An aspartate in a short loop between two helices sat at the centre of this site on small ribosomal subunit protein bS20 from Bacillales. More acidic residues surrounded it, and the target's C-terminal end lay alongside. The binder was an antibody Fv. Nothing was measured: all structures and outcomes here were computed predictions.

Target: MPNIKQAKKRARKSEEQRVKNQAFKSSMRTAIKEFDKKVEADDIEGAKNVFVLAEQKLDKAAQKGLIHKNTAARKKSQLERKLNQAQATAS

Starting design: VH: QVQLVQSGAEVKKPGASVKVSCKAFGYIFTDFFIHWVRQAPGQGLEWVGWINALSGKTNYAQKFQGRVTMTRDTSISTAYMELSRLRSDDTAVYYCARRAVDHNGLAIWGQGTMVTVSS VL: DIQMTQSPSSVSASVGDRVTIACRASESIYTSLNWYQQRPGKAPQLLIYAASKLESGVPSRFSGSGSGTDFTLTINSLQPEDFATYYCQQYYSSSKTFGGGTKLEIK

Here is the predicted structure of the unmutated complex.
């Protein structure tokens, strides 16, 4: 029979990790939302700063296996295109 | 060189509307927002709002909601600010301005348009 | 809207003096603050962006400092051409409010 005490410990650790993962994904989504908000408010300085933060969180989420690396790369590319347009570098 | 050139002075009666133009030169008009700032005689600067020249999306200071309309015509690189139901305290110089390329300071200013509202 | 309060409303000083002008935001704007100079009858000219960064072509006697809610513009060794009105402007929020201005007059 499996050790009931070990099973309870594993269940607690799994729930703790789930909560941590949800918090990290939420912070990643918040950074992406803040980036869009800065661009829409003509705040190129803020957009540049939040872009770096959002890029870091996307990369870390992929490193943690919370999102696929291709998903992170696609989203970073989308943000970079928005930033380049706001700085008039593509036109 | 980068330049914003505004339409000439206007004299209006209370209750009328005024539309001020701001023509852009020397850069790709749709790459930047145009901000509008006014200054009553002897008073400070007051931000009116901005327009995204590409999308046409606008954002107005709460004081002007319902009375101001900002538009643009991308074919002639021109932004417009229209203020309706004019009052004597709308008498001011109205400026258009654009941020610098790489930061948020309003580095490029039009020459200003005097709007006088009197009976 | 974020309210911007400048003080003093006017200041009298002599050529060569060091002058400081204060600007306070009603809530934290971090470093999202511009300073402008306006001479009578002219459009404003940008001096400082990001609270402390000097715009190209602006003399080094101008400097800005502060973060959060309290900001200062400092003019070291005041020159005759510096007698003008100075405005701060926050750009942290989507509305880009100005301070009420500080008029710098020759003593």
């Amino acid at each position: 029979m499996p050790n009931i005490k070990q099973a309870k410990k594993r269940a607690r650790k799994s729930e703790e990790q789930r909560v941590k993962n949800q918090a990290f994904k939420s912070s990643m989504r918040t950074a992406i939302k803040e980036f869009d908000k800065k661009v829409e408010a003509d705040d190129i300085e803020g957009a540049k700063n939040v872009f770096v933060l959002a890029e870091q969180k996307l990369d870390k989420a992929a490193q943690k296996g919370l999102i696929h690396k291709n998903t992170a790369a696609r989203k970073k590319s989308q943000l970079e295109r928005k930033l380049n347009q706001a700085q008039a570098t593509a036109s | 060189q980068v330049q914003l050139v505004q339409s000439g002075a206007e004299v209006k009666k209370p209750g009328a509307s005024v539309k001020v133009s701001c023509k852009a030169f020397g850069y790709i008009f749709t790459d930047f927002f145009i901000h509008w700032v006014r200054q009553a005689p002897g008073q400070g600067l007051e931000w009116v709002g901005w327009i995204n020249a590409l999308s046409g999306k606008t954002n107005y200071a709460q004081k002007f909601q319902g009375r101001v309309t900002m538009t643009r015509d991308t074919s002639i690189s021109t932004a417009y600010m229209e203020l309706s139901r004019l009052r004597s305290d709308d008498t001011a110089v109205y400026y258009c301005a654009r941020r610098a390329v790489d930061h948020n300071g309003l580095a490029i200013w039009g020459q200003g348009t005097m709007v006088t509202v009197s009976s | 809207d974020i309210q911007m309060t400048q003080s003093p409303s006017s200041v009298s000083a002599s050529v060569g003096d060091r002058v400081t002008i204060a600007c306070r935001a009603s809530e934290s704007i971090y470093t999202s603050l511009n300073w402008y100079q306006q001479r009578p009858g002219k459009a404003p000219q940008l001096l400082i962006y990001a609270a402390s960064k000097l715009e190209s072509g602006v003399p080094s006697r101008f400097s800005g400092s502060g973060s959060g809610t309290d900001f200062t513009l400092t003019i070291n060794s005041l020159q005759p051409e510096d007698f003008a009105t100075y405005y701060c402007q926050q750009y942290y929020s989507s509305s880009k409010t100005f301070g009420g201005g500080t008029k710098l007059e020759i003593k």

Binder residues are marked HC (heavy chain) or LC (light chain) and numbered sequentially along each chain. Unmarked residues belong to the target.

At the start, HC His35 hydrogen-bonded to that aspartate, Asp42, and HC Arg99 formed a salt bridge with it. HC Phe33 and HC Trp50 lay against Ala41, while HC Asn104 and LC Tyr91 met Glu45.

## Variant 1: LC K96R

The LC K96R variant was predicted to bind more strongly than the start. The lysine had only grazed Ala41, whereas the arginine hydrogen-bonded to the backbone of Ala41 and Asp42, probably because its branched tip can span neighbouring carbonyls. This became the working design.

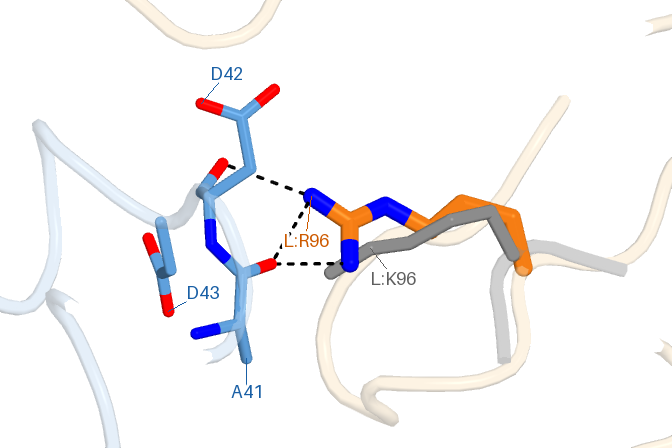
LC K96R near Ala41, Asp42 and Asp43, with the old side chain gray, the new one orange and target residues blue. Each close-up shows one of several predicted models, with close polar atoms joined by dashes; the text goes by what most predictions agree on, which may be fewer bonds.

## Variant 2: HC D102P

For HC D102P, the model expected binding to fall. Proline kept this CDR-H3 position's backbone hydrogen bond to Lys48, but HC Arg99 lost its packing against Asp42, and HC Asn104 its bond to the Glu45 backbone. The rigid ring may have distorted the loop.

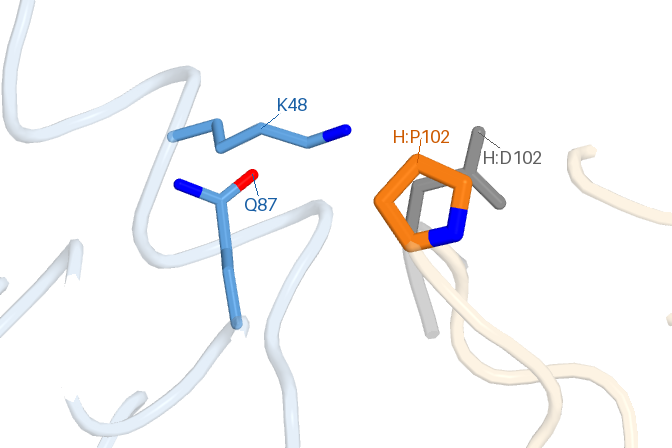
HC D102P beside Lys48 and Gln87.

## Variant 3: HC N104S, LC Y91N, LC R96K

With these three mutations, the modelled complex was less tight than the working design's. HC Ser104 still hydrogen-bonded to the acidic stretch, but LC Asn91 lost the tyrosine's hold on Glu45, and LC Lys96 bonded only to Ala41. Their separate costs were not resolved.

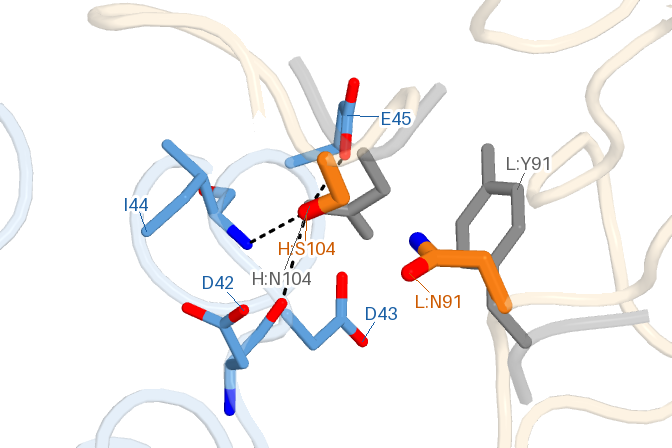
HC N104S and LC Y91N along Asp42 to Glu45.

## Variant 4: HC D31F, HC R99G, HC N104R

This combination severely impaired predicted binding. The model could not place the variant reliably, leaving its contacts unknown. Removing HC Arg99, the charged partner of Asp42, was a plausible cause, as was replacing the compact, extensively bonded HC Asn104. HC Asp31 had made only glancing contact.

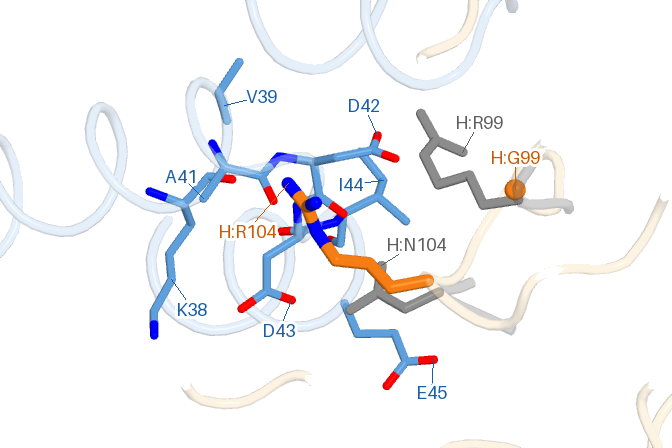
HC N104R and HC R99G, laid onto the earlier design's pose, near Asp42 to Glu45.

## Variant 5: HC N104S, LC Y91H, LC S95V

This variant was expected to bind more strongly than the working design, and replaced it. HC Ser104 kept hydrogen bonds to Asp43 and the backbone of Ile44 and Glu45. LC His91 bonded to Asp43 instead of Glu45 and packed against both. LC Val95, like the serine before it, made no lasting contact. Elsewhere, LC Lys53 gained a salt bridge with Glu45 and the LC Tyr92 backbone bonded to Lys38, so broader light-chain engagement may have helped.

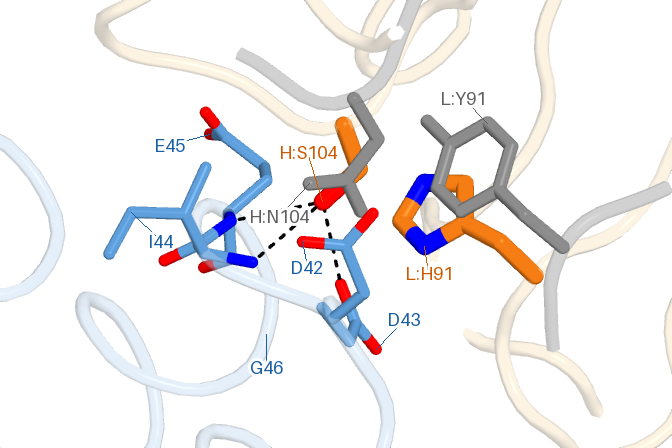
HC N104S and LC Y91H along Asp42 to Gly46.

## Variant 6: HC S104N

For HC S104N, the model expected binding to hold. The restored asparagine packed against Asp43 and Glu45 and bonded to the target backbone, but HC Phe33, HC Arg99 and LC Ala50 each lost some packing. The trade appeared even, and the working design kept serine.

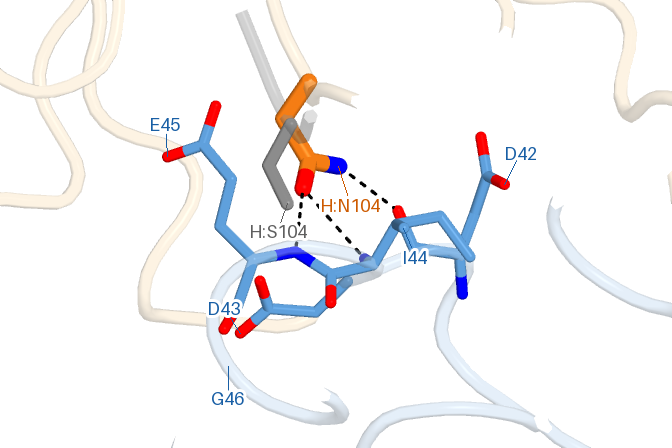
HC S104N along Asp42 to Gly46.

## Variant 7: HC D31N

The HC D31N complex was computed to be about as tight as the working design's. Both side chains merely brushed Ala88 from CDR-H1, so the charge seemed to matter little. The mutation was not kept.

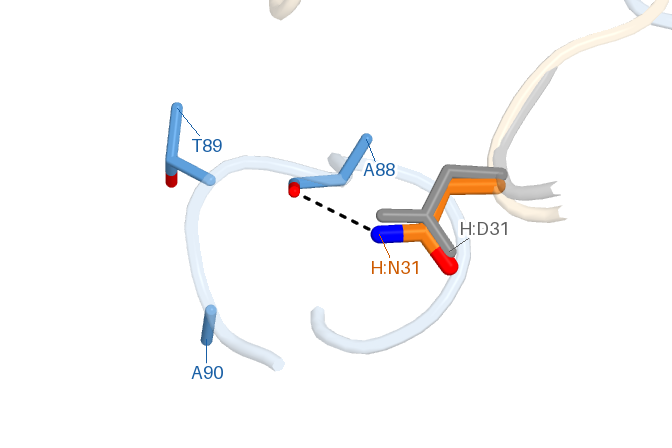
HC D31N near Ala88, Thr89 and Ala90.

## Variant 8: HC D31N, HC S104N, LC H91Y

Together, these mutations improved predicted binding, and all were carried forward. HC Asn31 now packed against Gln85 and hydrogen-bonded to the backbone of Gln85 and Ala88, while HC Ile28 settled against Thr89. HC Asn104 and LC Tyr91 resumed their original contacts, although the LC Lys53 salt bridge disappeared. Neither heavy-chain mutation had helped alone and LC H91Y was not isolated, so the credit went to the set.

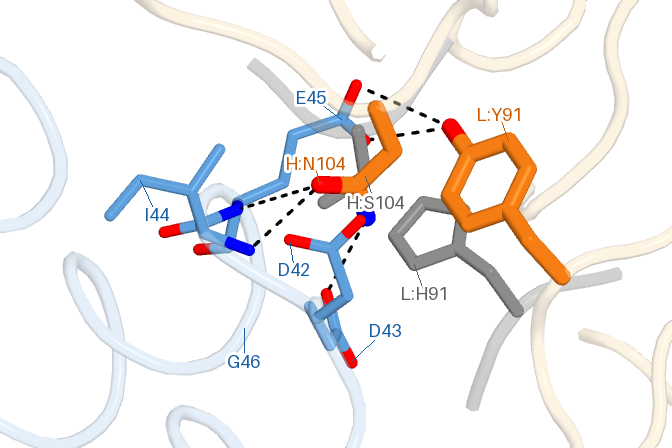
HC S104N and LC H91Y along Asp42 to Gly46.

## Variant 9: HC L54H, LC Y49Q, LC R96T

This variant was predicted to bind on par with the working design, which stayed unchanged. HC Leu54 and the framework residue LC Tyr49 had been marginal contacts. LC Thr96 gave up the arginine's bonds to Ala41 and Asp42, while HC Tyr27 and HC Phe32 gained packing along Gln87 to Thr89. That may have compensated, making the arginine dispensable here.

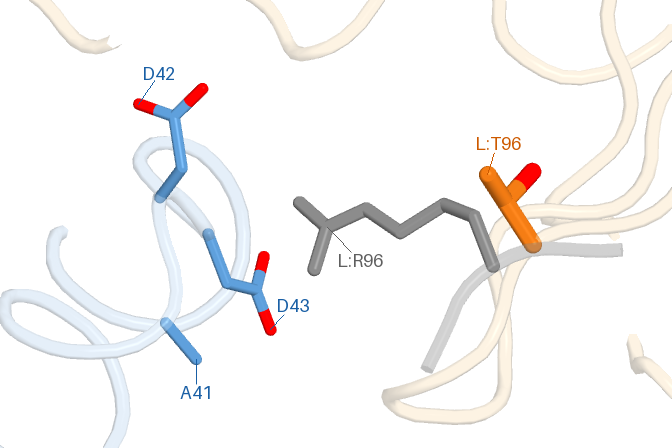
LC R96T near Ala41, Asp42 and Asp43.

## Variant 10: HC H103T

For HC H103T, the model expected little change in binding. Threonine rested against Glu45 as histidine had, suggesting that this contact needed no ring. The working design kept histidine.

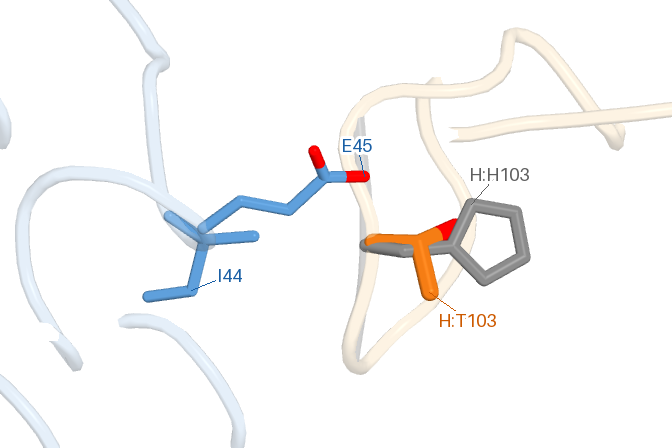
HC H103T beside Ile44 and Glu45.

## Variant 11: HC F33R

The modelled HC F33R complex was far less tight than the working design's. Phenylalanine had packed against Glu40 and Asp42. Arginine kept the Asp42 contact and bonded to the backbone of Val39 and Glu40, but HC Trp50 lost its packing against Glu40 and Ala41. Polar gains, including a salt bridge from HC Lys57 to Glu40, apparently could not replace the aromatic fit.

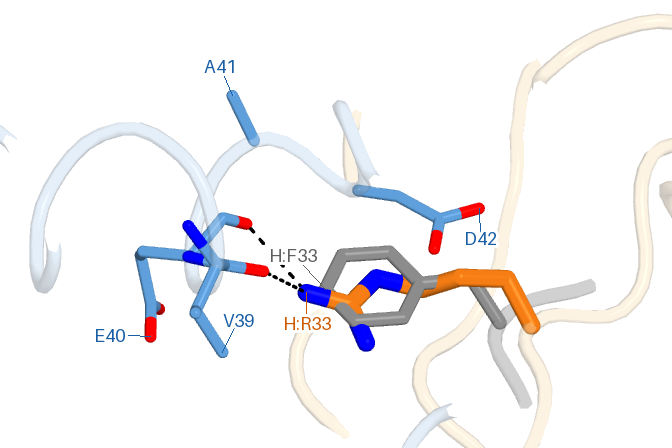
HC F33R along Val39 to Asp42.

## Variant 12: HC F33Y, HC N52Q, HC V101L

These mutations impaired predicted binding. HC Tyr33 retained the ring's packing and bonded to the same backbone as the arginine had, and again HC Trp50 lost its contacts. This repetition suggested that a longer, polar-tipped side chain disturbed the tryptophan's fit, though the other mutations could have contributed. HC Gln52 lost a faint contact with Glu40, and HC Leu101 reached Thr89 as well as Gln87.

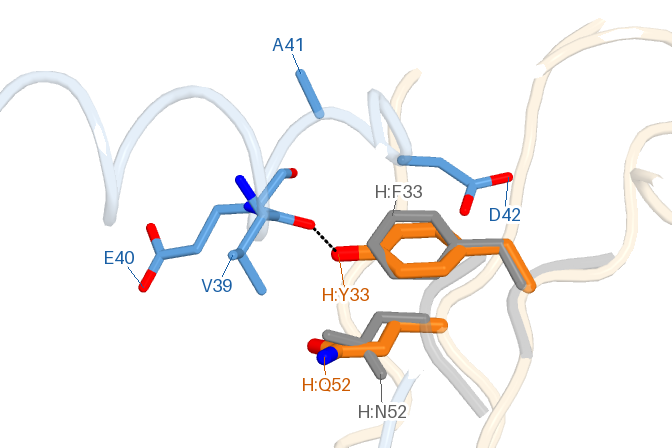
HC F33Y and HC N52Q along Val39 to Asp42.

## Variant 13: HC Y27K, HC D102Y, HC G105A

This variant was expected to bind much more weakly than the working design. HC Tyr102 kept the backbone bond to Lys48 and added packing against Gln87, while HC Lys27 and HC Ala105 made no stable contact. At the target's tail, HC Ile28 left Thr89 and Ala90, and HC Asn31 lost its bond to Ala88. Altered loop shapes were possible, but the mutated residues' own contacts did not explain the drop.

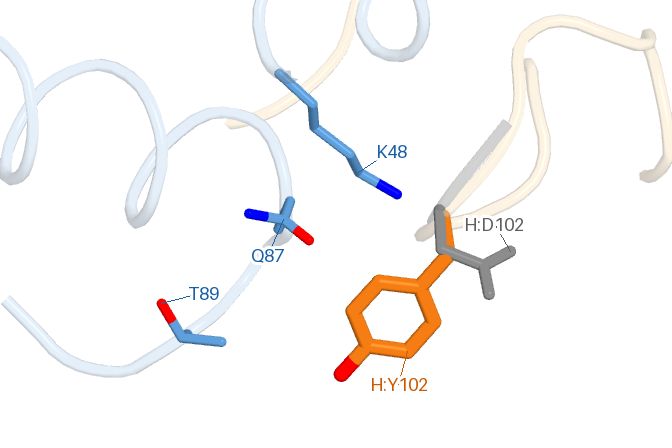
HC D102Y near Lys48, Gln87 and Thr89.

## Variant 14: HC N31L, LC Y49V, LC Y91R

For this set, the model expected binding to fall sharply. HC Leu31 touched Ala88 but could not make the amide's hydrogen bonds, and LC Val49 lost a slight contact with Glu45. LC Arg91 exchanged the tyrosine's packing and hydrogen bond for a salt bridge with Glu45. Matching the target's charge seemed insufficient to cover these losses.

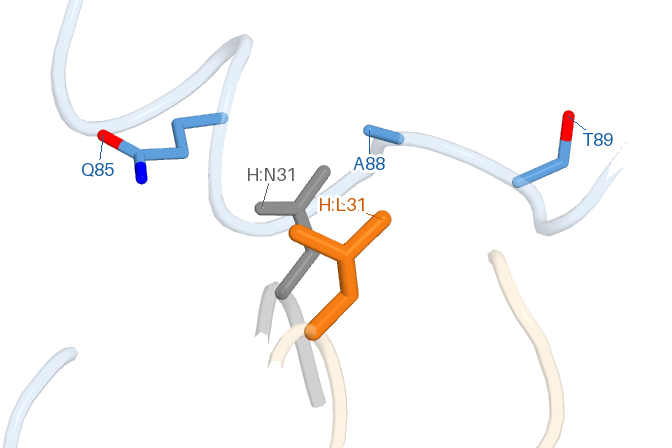
HC N31L near Gln85, Ala88 and Thr89.

## Variant 15: HC G26E, HC R99G, LC Y91R

With these mutations, the computed complex was far weaker than the working design's, and its arrangement was uncertain. HC Gly26 had made no steady contact, whereas HC Arg99 and LC Tyr91 had held Asp42 and Glu45, respectively. Both variants containing HC R99G lacked a dependable structure, which implicated that arginine without isolating it.

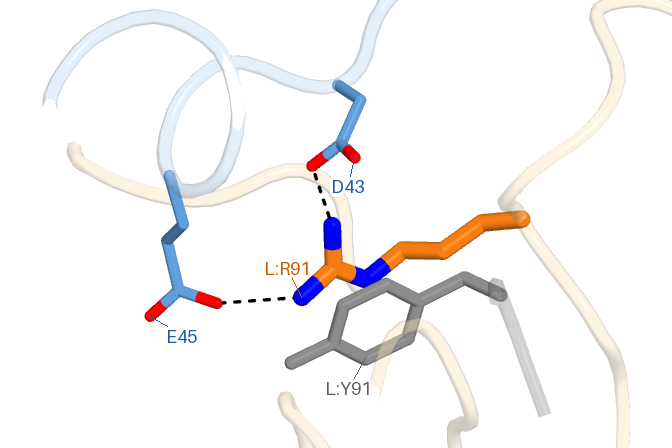
LC Y91R near Asp43 and Glu45.

## What the predictions favored

Variant 8 was the best design overall, with a confidently modelled interface and far better predicted binding than the start. Its net mutations were HC D31N, LC S95V and LC K96R.

Final design: VH: QVQLVQSGAEVKKPGASVKVSCKAFGYIFTNFFIHWVRQAPGQGLEWVGWINALSGKTNYAQKFQGRVTMTRDTSISTAYMELSRLRSDDTAVYYCARRAVDHNGLAIWGQGTMVTVSS VL: DIQMTQSPSSVSASVGDRVTIACRASESIYTSLNWYQQRPGKAPQLLIYAASKLESGVPSRFSGSGSGTDFTLTINSLQPEDFATYYCQQYYSSVRTFGGGTKLEIK

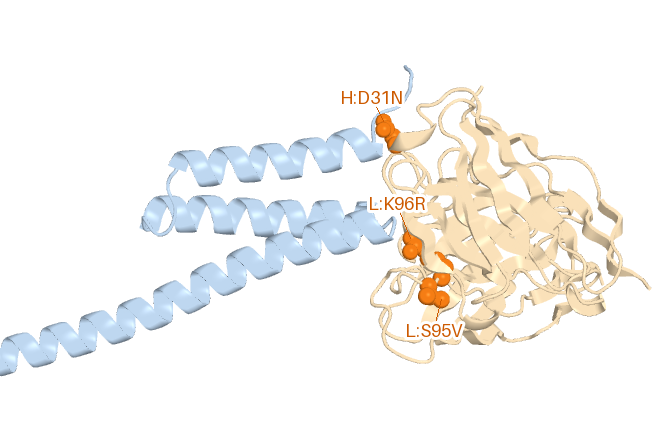
The final complex, with the target pale blue, the binder pale orange and side chains that differ from the start as orange spheres.

The predictions favored surrounding the acidic loop with hydrogen-bond donors and rings. HC Arg99 and HC His35 held Asp42, while HC Phe33 and HC Trp50 covered Glu40 to Asp42. Asp43 to Glu45 suited a small polar residue at HC 104 (asparagine or serine) and a polar ring at LC 91 (tyrosine or histidine). Arginine was preferred to lysine at LC 96, though it was not essential. HC Asn31 and HC Ile28 secured the target's tail.

They disfavored proline at HC 102 and arginine at HC 33, along with combinations that removed HC Arg99, loosened HC Trp50 or the tail contacts, or took the ring from LC 91. Even on this acidic surface, added positive charge appeared a poor substitute for close packing.